# Design review of a minibinder against a HIT family protein

The target was a HIT family protein from Actinomycetes.

Target sequence: MTDPRMPMSGGVRTDSPEARPEPCLFCDRTRHRILCESANWYVRHDAYAANPGHVELVTKRHVVSLFDLDGAESAELYGVLLYARRLLVAELGAEPDGWTIGVNDGRAAGRSIDHLHVHLIPRWHGDVPDPRGGIRQCVPNCNPDAWAAATPDALAVDHPKETP

Starting binder sequence: RGYRDLPAVRSADGRIRIPAVLFELRSARGDVKYLVVVRLRTEDDDGDVRSRLYLIYTADRDEAIRRARELQRRLLAEAQ

A model of the two together, with the target as the first chain:
Amino acid sequence: MTDPRMPMSGGVRTDSPEARPEPCLFCDRTRHRILCESANWYVRHDAYAANPGHVELVTKRHVVSLFDLDGAESAELYGVLLYARRLLVAELGAEPDGWTIGVNDGRAAGRSIDHLHVHLIPRWHGDVPDPRGGIRQCVPNCNPDAWAAATPDALAVDHPKETP
Amino acid sequence: RGYRDLPAVRSADGRIRIPAVLFELRSARGDVKYLVVVRLRTEDDDGDVRSRLYLIYTADRDEAIRRARELQRRLLAEAQ
């Protein structure tokens, strides 16, 4: 028999054991080097940066999934992203050649901390041997050579050539 | 490129600086919205810098600028 006593939403919900998770690394902003913050987000430098200038946009509220953002958090996300990028360009002294932006939403996607963080990763030509596919490279069927073979001219692809 | 820096304000001692930037955002239907980001940059006696961002969305460019200038003035007064 499970306990169905979930209270209605509204007000501060501080009396439930389920509302008091174990200490979350991302809930404690004092543990991080902060680039900037807004009402609902802070932007931290990654401690194990994938490239120079790698940061994450982190919700101040303990939100796990991107799909659980509220309206105020959602309204701020793009603007914080835009401004964080301009601050990073200033810190780097030049604009990177590109950016990888993403969320590992769920353990199956490789999330290791159950608190939403949106990666913003500067990219340079040559930082990997073959950047084609981008984030597709983290899943099994990334095959940019198949696209190149199937699309010799951008206007000609209706029926991919079948092999004999 | 789709942005413009607005004049910043600062305190007399330089410890408070409040730049702002206006972004033009265009929808698929051709509608234009404006986002202004106002940055409250404060430097304490130890040289530590904090940056707090304030976001203003409007459909009207002149309103975006007016609200940004008012916010800069208010933030400067409150932070001193």

All structures and shifts in binding described here were computed predictions, unconfirmed by measurement.

1. Val37Ile, Leu53Met and Leu55Tyr probably left the binder holding the target far less tightly, by prediction, than the starting design, which stayed the template (the best design so far, from which each mutant was made). Binder Val37 had rested on target Tyr83, Leu53 on target Cys36, Glu37 and Tyr83, and Leu55 on the target helix at Glu76, Gly79 and Val80. The mutant had no reliable bound pose. Reshaping these neighbours together may have spoiled a close fit.

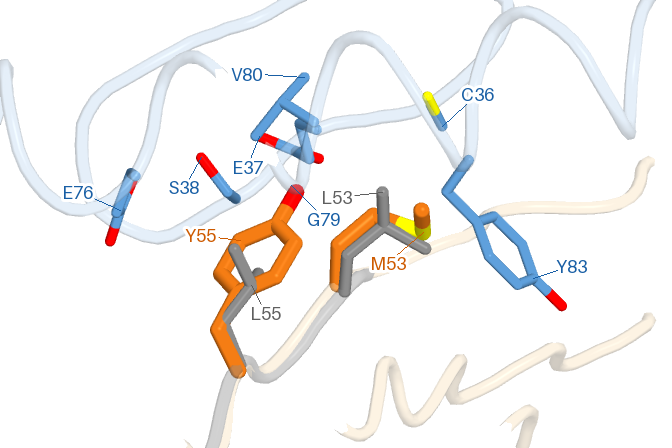
Binder Leu55Tyr and Leu53Met are overlaid on the template's pose, with old side chains gray, new ones orange and target residues, including Glu37, Val80 and Tyr83, blue. Dashes in these pictures mark polar contacts in a single prediction; the description keeps to bonds found in a majority of the models.

2. In the Arg39Gln, Leu53Phe and Tyr57Lys mutant, predicted recognition of the target was far poorer than in the template. Binder Arg39 and Leu53 had both leaned on target Tyr83, while binder Tyr57 had packed against target Ala75 and hydrogen-bonded to its backbone. No convincing complex emerged. A rigid ring at 53 may have been too bulky between the target's strand and helix, though the other changes could also have been responsible.

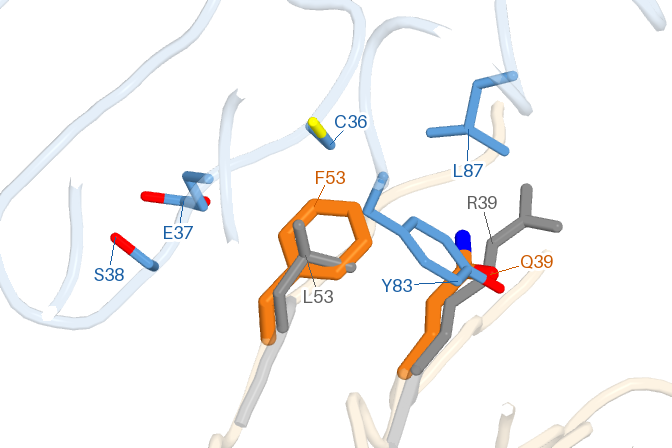
Binder Leu53Phe and Arg39Gln are overlaid on the template's pose near target Cys36, Glu37 and Tyr83.

3. For the Tyr3Lys, Arg52Tyr and Tyr57Phe mutant, binding was expected to be much weaker than the template's. Binder Tyr52 removed a like-charge pairing with target Lys60 and gained a hydrogen bond to the backbone of target Ala39. However, Lys3 brought a positive charge near target Arg86, Phe57 lacked the hydroxyl for bonding to target Ala75, and binder Leu55 lost touch with target Val80. These costs apparently outweighed the gains.

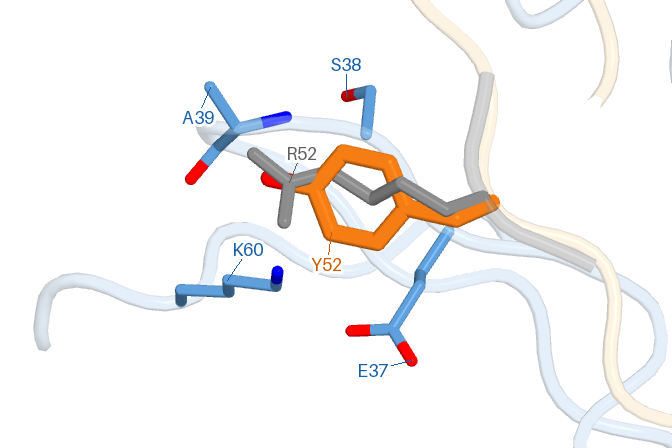
Binder Arg52Tyr is shown with target Glu37, Ser38, Ala39 and Lys60.

4. The model said Tyr3Phe, Phe23Tyr and Leu35Met greatly weakened the interface relative to the template. Binder position 3 still only grazed target Arg86, and the ring at 23 still lay on target Leu82. Binder Met35 packed against target Gly79, which the leucine had merely brushed, while binder Leu55 again came away from target Val80. The methionine may have disturbed packing along the helix, but these modest shifts did not clearly explain so large a loss.

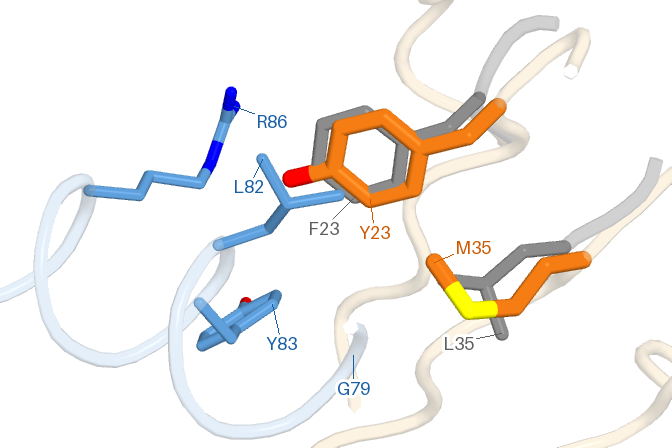
Binder Phe23Tyr and Leu35Met are shown with target Gly79, Leu82, Tyr83 and Arg86.

5. I'd call Tyr3Met, Asp5Leu and Arg52Gln a predicted loser for binding, far behind the template. Binder Asp5 had formed a salt bridge with target Arg86, which Tyr3 grazed, and binder Arg52 had lain against target Glu37 and Ser38. The mutant could not be placed with confidence. Leucine cannot pair with a charge, so losing the salt bridge was a plausible cause, although it was not tested separately.

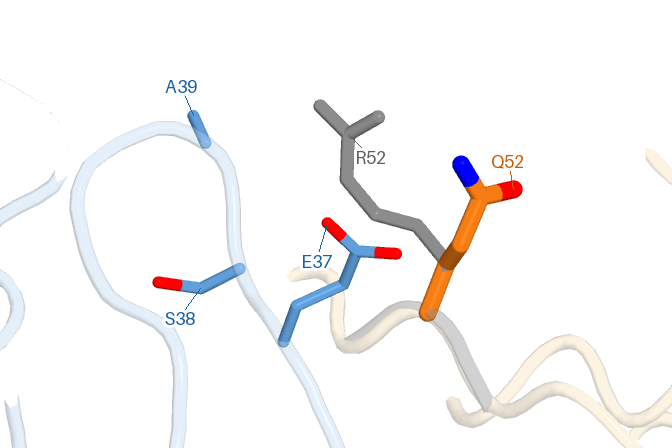
Binder Arg52Gln is overlaid on the template's pose beside target Glu37, Ser38 and Ala39.

6. Val37Ala alone probably left the binder gripping the target far less tightly than the template, as modelled. Binder Val37, on the third strand, had packed against the ring of target Tyr83, and with alanine there was no dependable pose. Removing just two methyl groups presumably left a gap beside that ring. Valine also favors a strand conformation more than alanine does, so the binder's own sheet may have suffered.

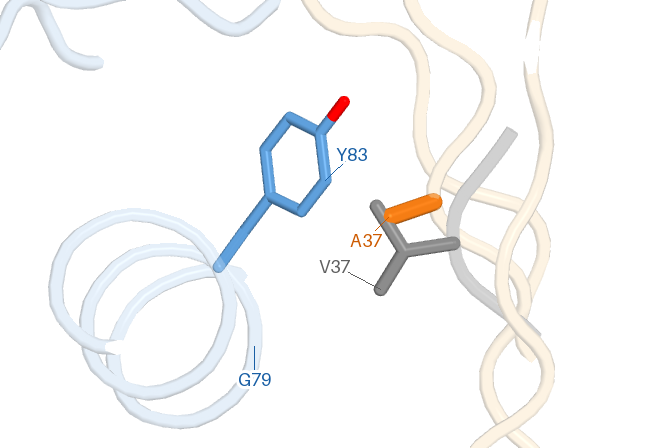
Binder Val37Ala is shown with target Gly79 and Tyr83.

7. In the Tyr3His, Phe23His and Arg39Met mutant, computed recognition was much poorer than in the template. The original residues had all faced the target helix, with binder Tyr3 skimming target Arg86, Phe23 covering target Leu82 and Arg39 meeting target Tyr83. The mutant's placement was uncertain. A smaller, more polar histidine at 23 may have been a poor partner for leucine, but its effect could not be separated from the others.

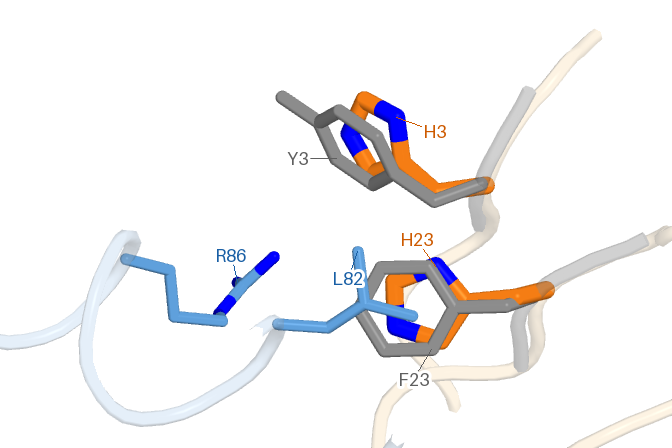
Binder Tyr3His and Phe23His are overlaid on the template's pose near target Leu82 and Arg86.

8. For the Ser51Arg and Arg52Thr mutant, expected binding was far weaker than the template's. Binder Ser51 had touched target Cys36 and shared a backbone hydrogen bond with target Glu37, helping to pair the binder's fourth strand with a target strand. Binder Arg52 had packed along target Glu37 and Ser38. No trustworthy pose remained. A short threonine might not have replaced that packing, but the contacts did not settle the cause.

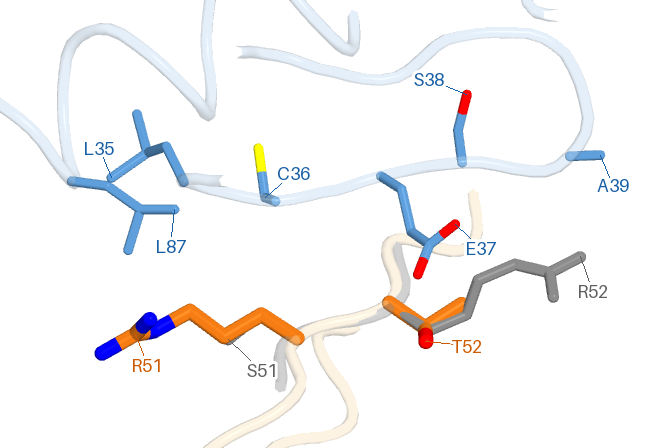
Binder Ser51Arg and Arg52Thr are overlaid on the template's pose near target Cys36, Glu37, Ser38 and Leu87.

9. I'd rate Val21Phe with Leu53Ile a heavy loser against the template in predicted binding. Binder Val21 had sat against target Tyr83 and Arg86, and binder Leu53 had spanned target Cys36, Glu37 and Tyr83. The mutant found no well-defined position on the target. Phenylalanine adds considerable bulk and isoleucine moves the branch point next to the backbone, so either could have upset the fit around target Tyr83 despite being hydrophobic.

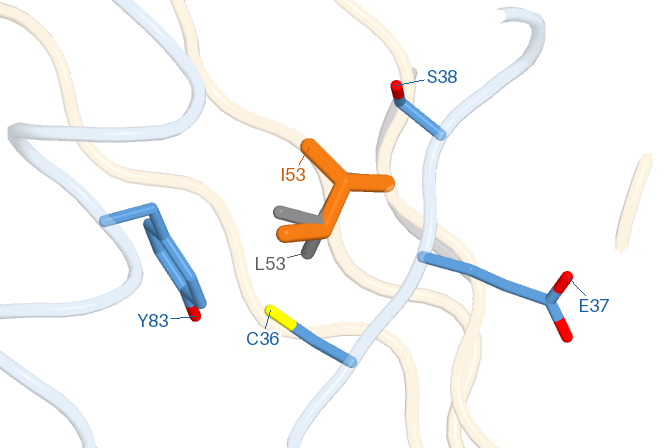
Binder Leu53Ile is overlaid on the template's pose among target Cys36, Glu37, Ser38 and Tyr83.

10. Tyr54Phe and Leu55Phe probably left the binder holding the target more tightly, according to the prediction, and this mutant became the template. Binder Phe55 kept the leucine's contacts with target Glu76, Gly79 and Val80 and also reached target Ser38. Binder Arg52 drew away from both target Ser38 and the like-charged target Lys60. Position 54 had no consistent target contact before or after, so fuller packing by the ring at 55 was the likelier explanation, though neither change was tested alone.

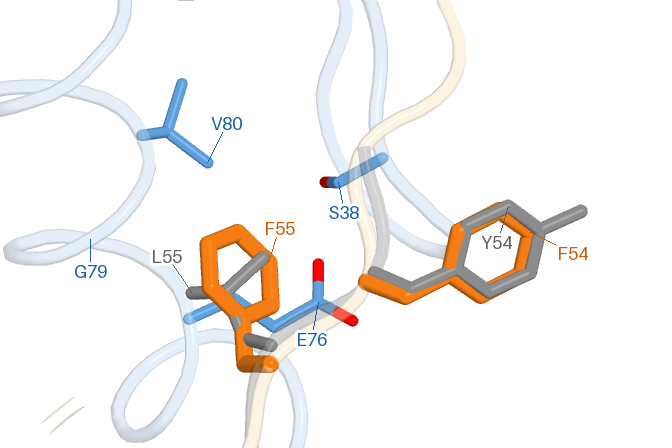
Binder Leu55Phe and Tyr54Phe are shown with target Ser38, Glu76, Gly79 and Val80.

11. In the Arg52Lys mutant, predicted recognition was about equal to that of the new template, which kept its arginine. Binder Lys52 lay against target Glu37 just as Arg52 had. Both side chains are long, flexible and positively charged, and the result suggested that this contact did not depend on arginine's particular head group.

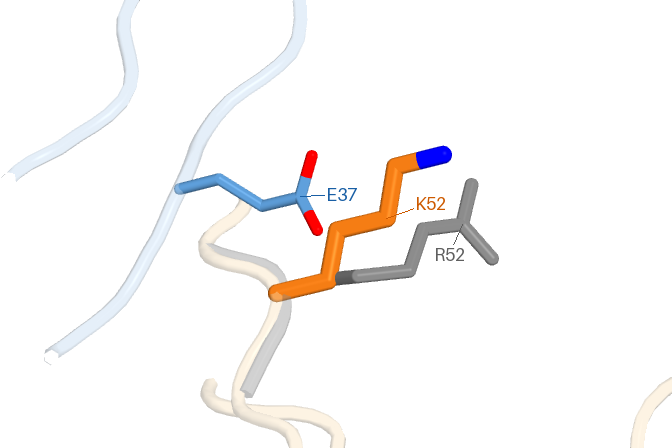
Binder Arg52Lys is shown beside target Glu37.

12. For the Phe23Tyr, Ser51Val and Tyr57Gln mutant, binding was expected to fall far below the template's. Binder Phe23 had rested on target Leu82, and Ser51 had adjoined target Cys36 and Glu37, while Tyr57 in this template only skimmed target Ala75 and Gly79. No credible complex was obtained. A branched valine beside the paired strands, or the loss of the ring at 57, might have been responsible.

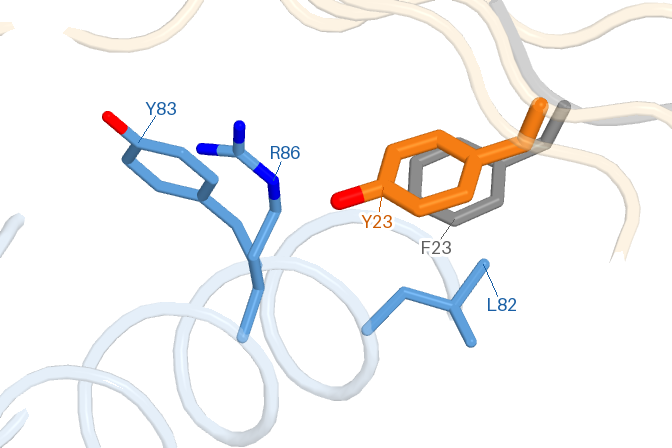
Binder Phe23Tyr is shown with target Leu82, Tyr83 and Arg86.

13. The model said Phe23Met, Leu53Lys and Phe55Tyr severely weakened the template's interface. Binder Phe23 had covered target Leu82, Leu53 had met target Cys36 and Tyr83, and Phe55 had fitted between target Ser38 and the helix. The mutant had no settled pose. Burying a charge at 53 or a hydroxyl at 55 costs favorable interactions with water, which may explain the loss. Both mutants containing Tyr55 also altered position 53, so tyrosine's own effect remained unknown.

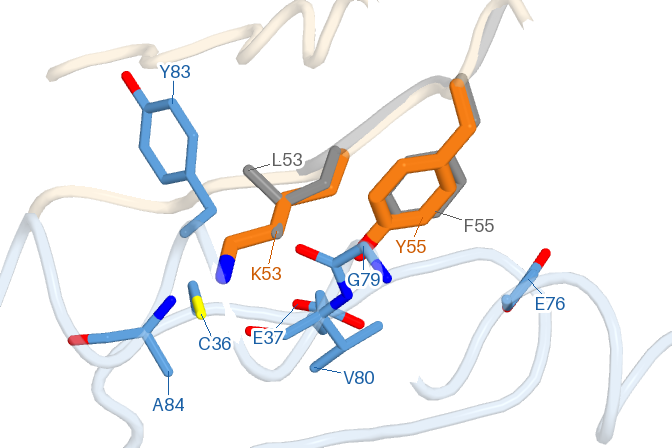
Binder Phe55Tyr and Leu53Lys are overlaid on the template's pose near target Cys36, Glu76, Val80 and Tyr83.

14. I'd call Tyr3Gly, Val21His and Arg52Lys a loser for predicted binding, far short of the template. Binder His21 kept the packing against target Tyr83 and Arg86 and added a hydrogen bond to the latter. Gly3 gave up a faint contact with target Arg86, and Lys52, neutral on its own, still met target Glu37. The contacts did not explain the drop. Glycine may have loosened the binder's first strand, or histidine may have been too polar for its site.

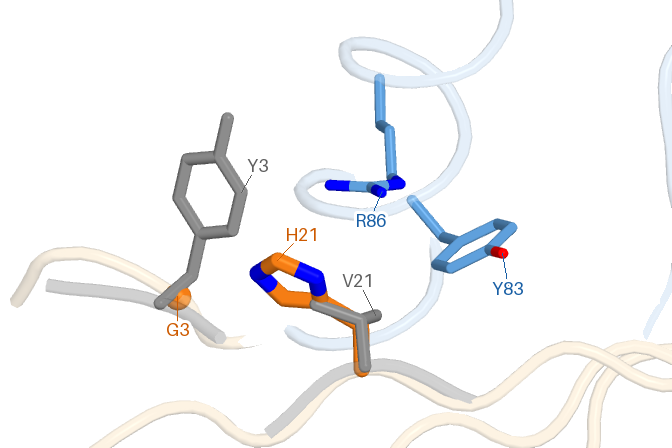
Binder Val21His and Tyr3Gly are shown with target Tyr83 and Arg86.

15. Arg39Trp probably left the binder attached far less tightly than the template, as computed. Binder Arg39 had lain against target Tyr83, and the tryptophan mutant could not be positioned reliably. Aromatic rings can stack favorably, but a broad, rigid indole cannot bend as arginine does, and it presumably did not fit beside this tyrosine.

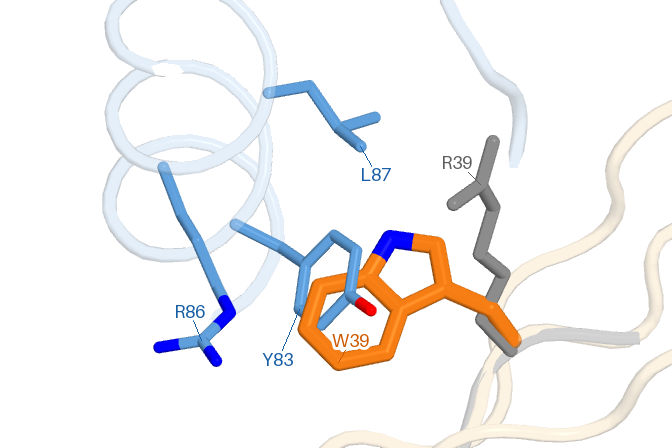
Binder Arg39Trp is overlaid on the template's pose near target Tyr83, Arg86 and Leu87.

16. In the Ser51Ile and Tyr57Phe mutant, modelled recognition was far poorer than in the template. Binder Ser51 had contacted target Cys36 and the backbone of Glu37, and binder Tyr57 had lightly touched target Ala75 and Gly79. The mutant's bound arrangement was unresolved. Branching next to the backbone at 51 echoed mutant 12, and losing the hydroxyl at 57 echoed mutant 3, so both were suspects.

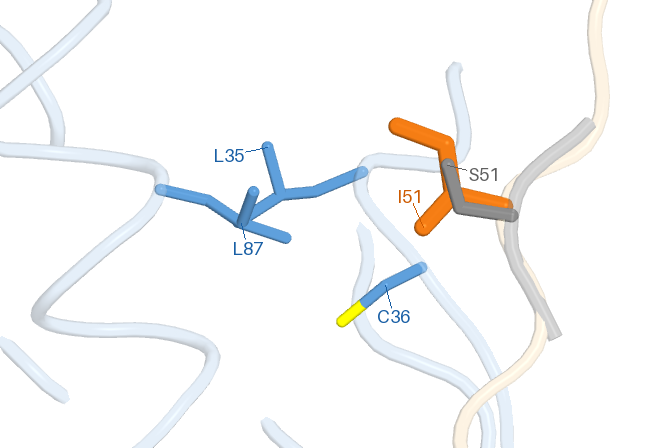
Binder Ser51Ile is shown with target Leu35, Cys36 and Leu87.

17. For the Arg39Glu mutant, binding was expected to be stronger than the template's, and the change was carried forward alongside Phe54 and Phe55. Binder Glu39 retained the packing against target Tyr83 and added a hydrogen bond to it, while binder Leu53 gained contact with target Ser38. A carboxylate is a good acceptor for a tyrosine hydroxyl, which likely accounted for the gain. Its negative charge may also have suited a helix bearing target Arg86.

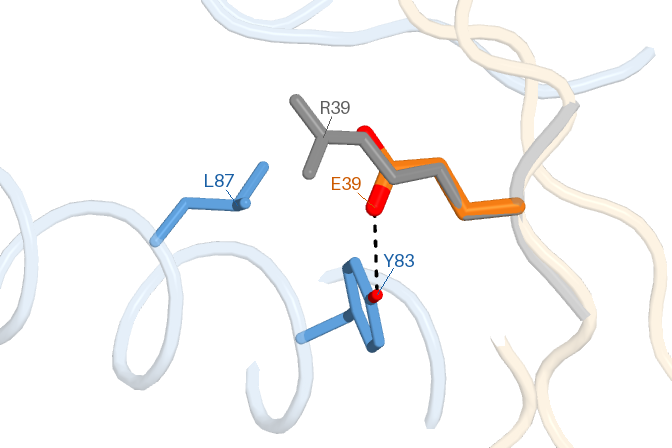
Binder Arg39Glu is shown with target Tyr83 and Leu87.

18. The model said Arg1Val, Phe23Tyr and Ser51Arg strengthened the interface over the template, and all three were kept. Binder Val1 removed a positive charge near target Arg85 and just brushed target Tyr78, while Tyr23 stayed on target Leu82. Binder Arg51 preserved the contact with target Cys36 and the backbone bond to Glu37, and extended to target Leu87. Reduced repulsion and added packing may both have helped. Tyr23 and Arg51 had each appeared in losing mutants, a reminder that a poor combination does not rule out its parts.

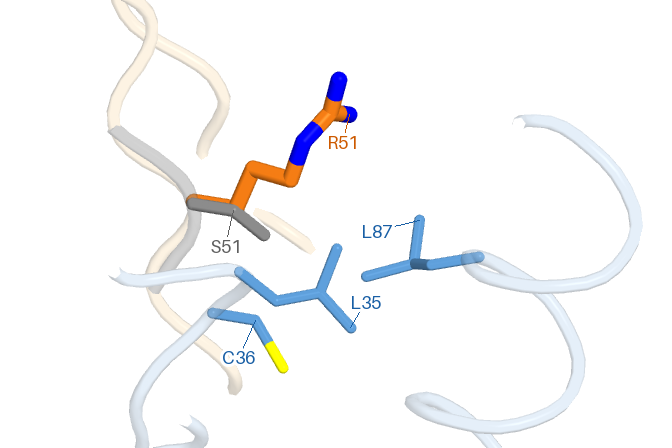
Binder Ser51Arg is shown with target Leu35, Cys36 and Leu87.

Mutant 18 was the best design overall, carrying Arg1Val, Phe23Tyr, Arg39Glu, Ser51Arg, Tyr54Phe and Leu55Phe. Its predicted binding was far better than the starting design's, and its interface was modelled with confidence.

Final binder sequence: VGYRDLPAVRSADGRIRIPAVLYELRSARGDVKYLVVVELRTEDDDGDVRRRLFFIYTADRDEAIRRARELQRRLLAEAQ

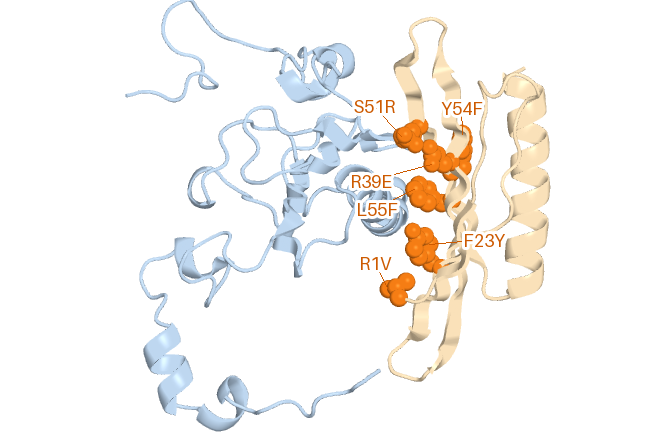
The whole final complex is shown with the target pale blue, the binder pale orange and the side chains that differ from the start as orange spheres.

The predictions favored a binder that paired its fourth strand with target Glu37, through the backbone at positions 51 and 53, and laid its sheet against the helix around target Tyr83. That tyrosine was best served by binder Val21, Val37 and Leu53, with a hydrogen-bond acceptor, glutamate, at 39. The preferred design also had phenylalanine at 55 between target Ser38 and the helix, an aromatic ring at 23 over target Leu82, and tyrosine at 57 bonding to the backbone of target Ala75. Long side chains suited the paired strand, with arginine at 51 and either arginine or lysine at 52. Salt bridges from binder Asp5 to target Arg86 and from binder Arg50 to target Glu37 persisted, although Arg50 was never varied and ended up near the like-charged target Arg29.

The clearest things to avoid, each tested alone, were shrinking binder position 37 to alanine and placing tryptophan at 39. Less certainly, because the changes came in groups, the predictions disfavored replacing binder Leu53, Val21, Tyr57, Asp5 or Tyr3, putting valine or isoleucine at 51, and bringing positive charge close to target Arg85 or Arg86.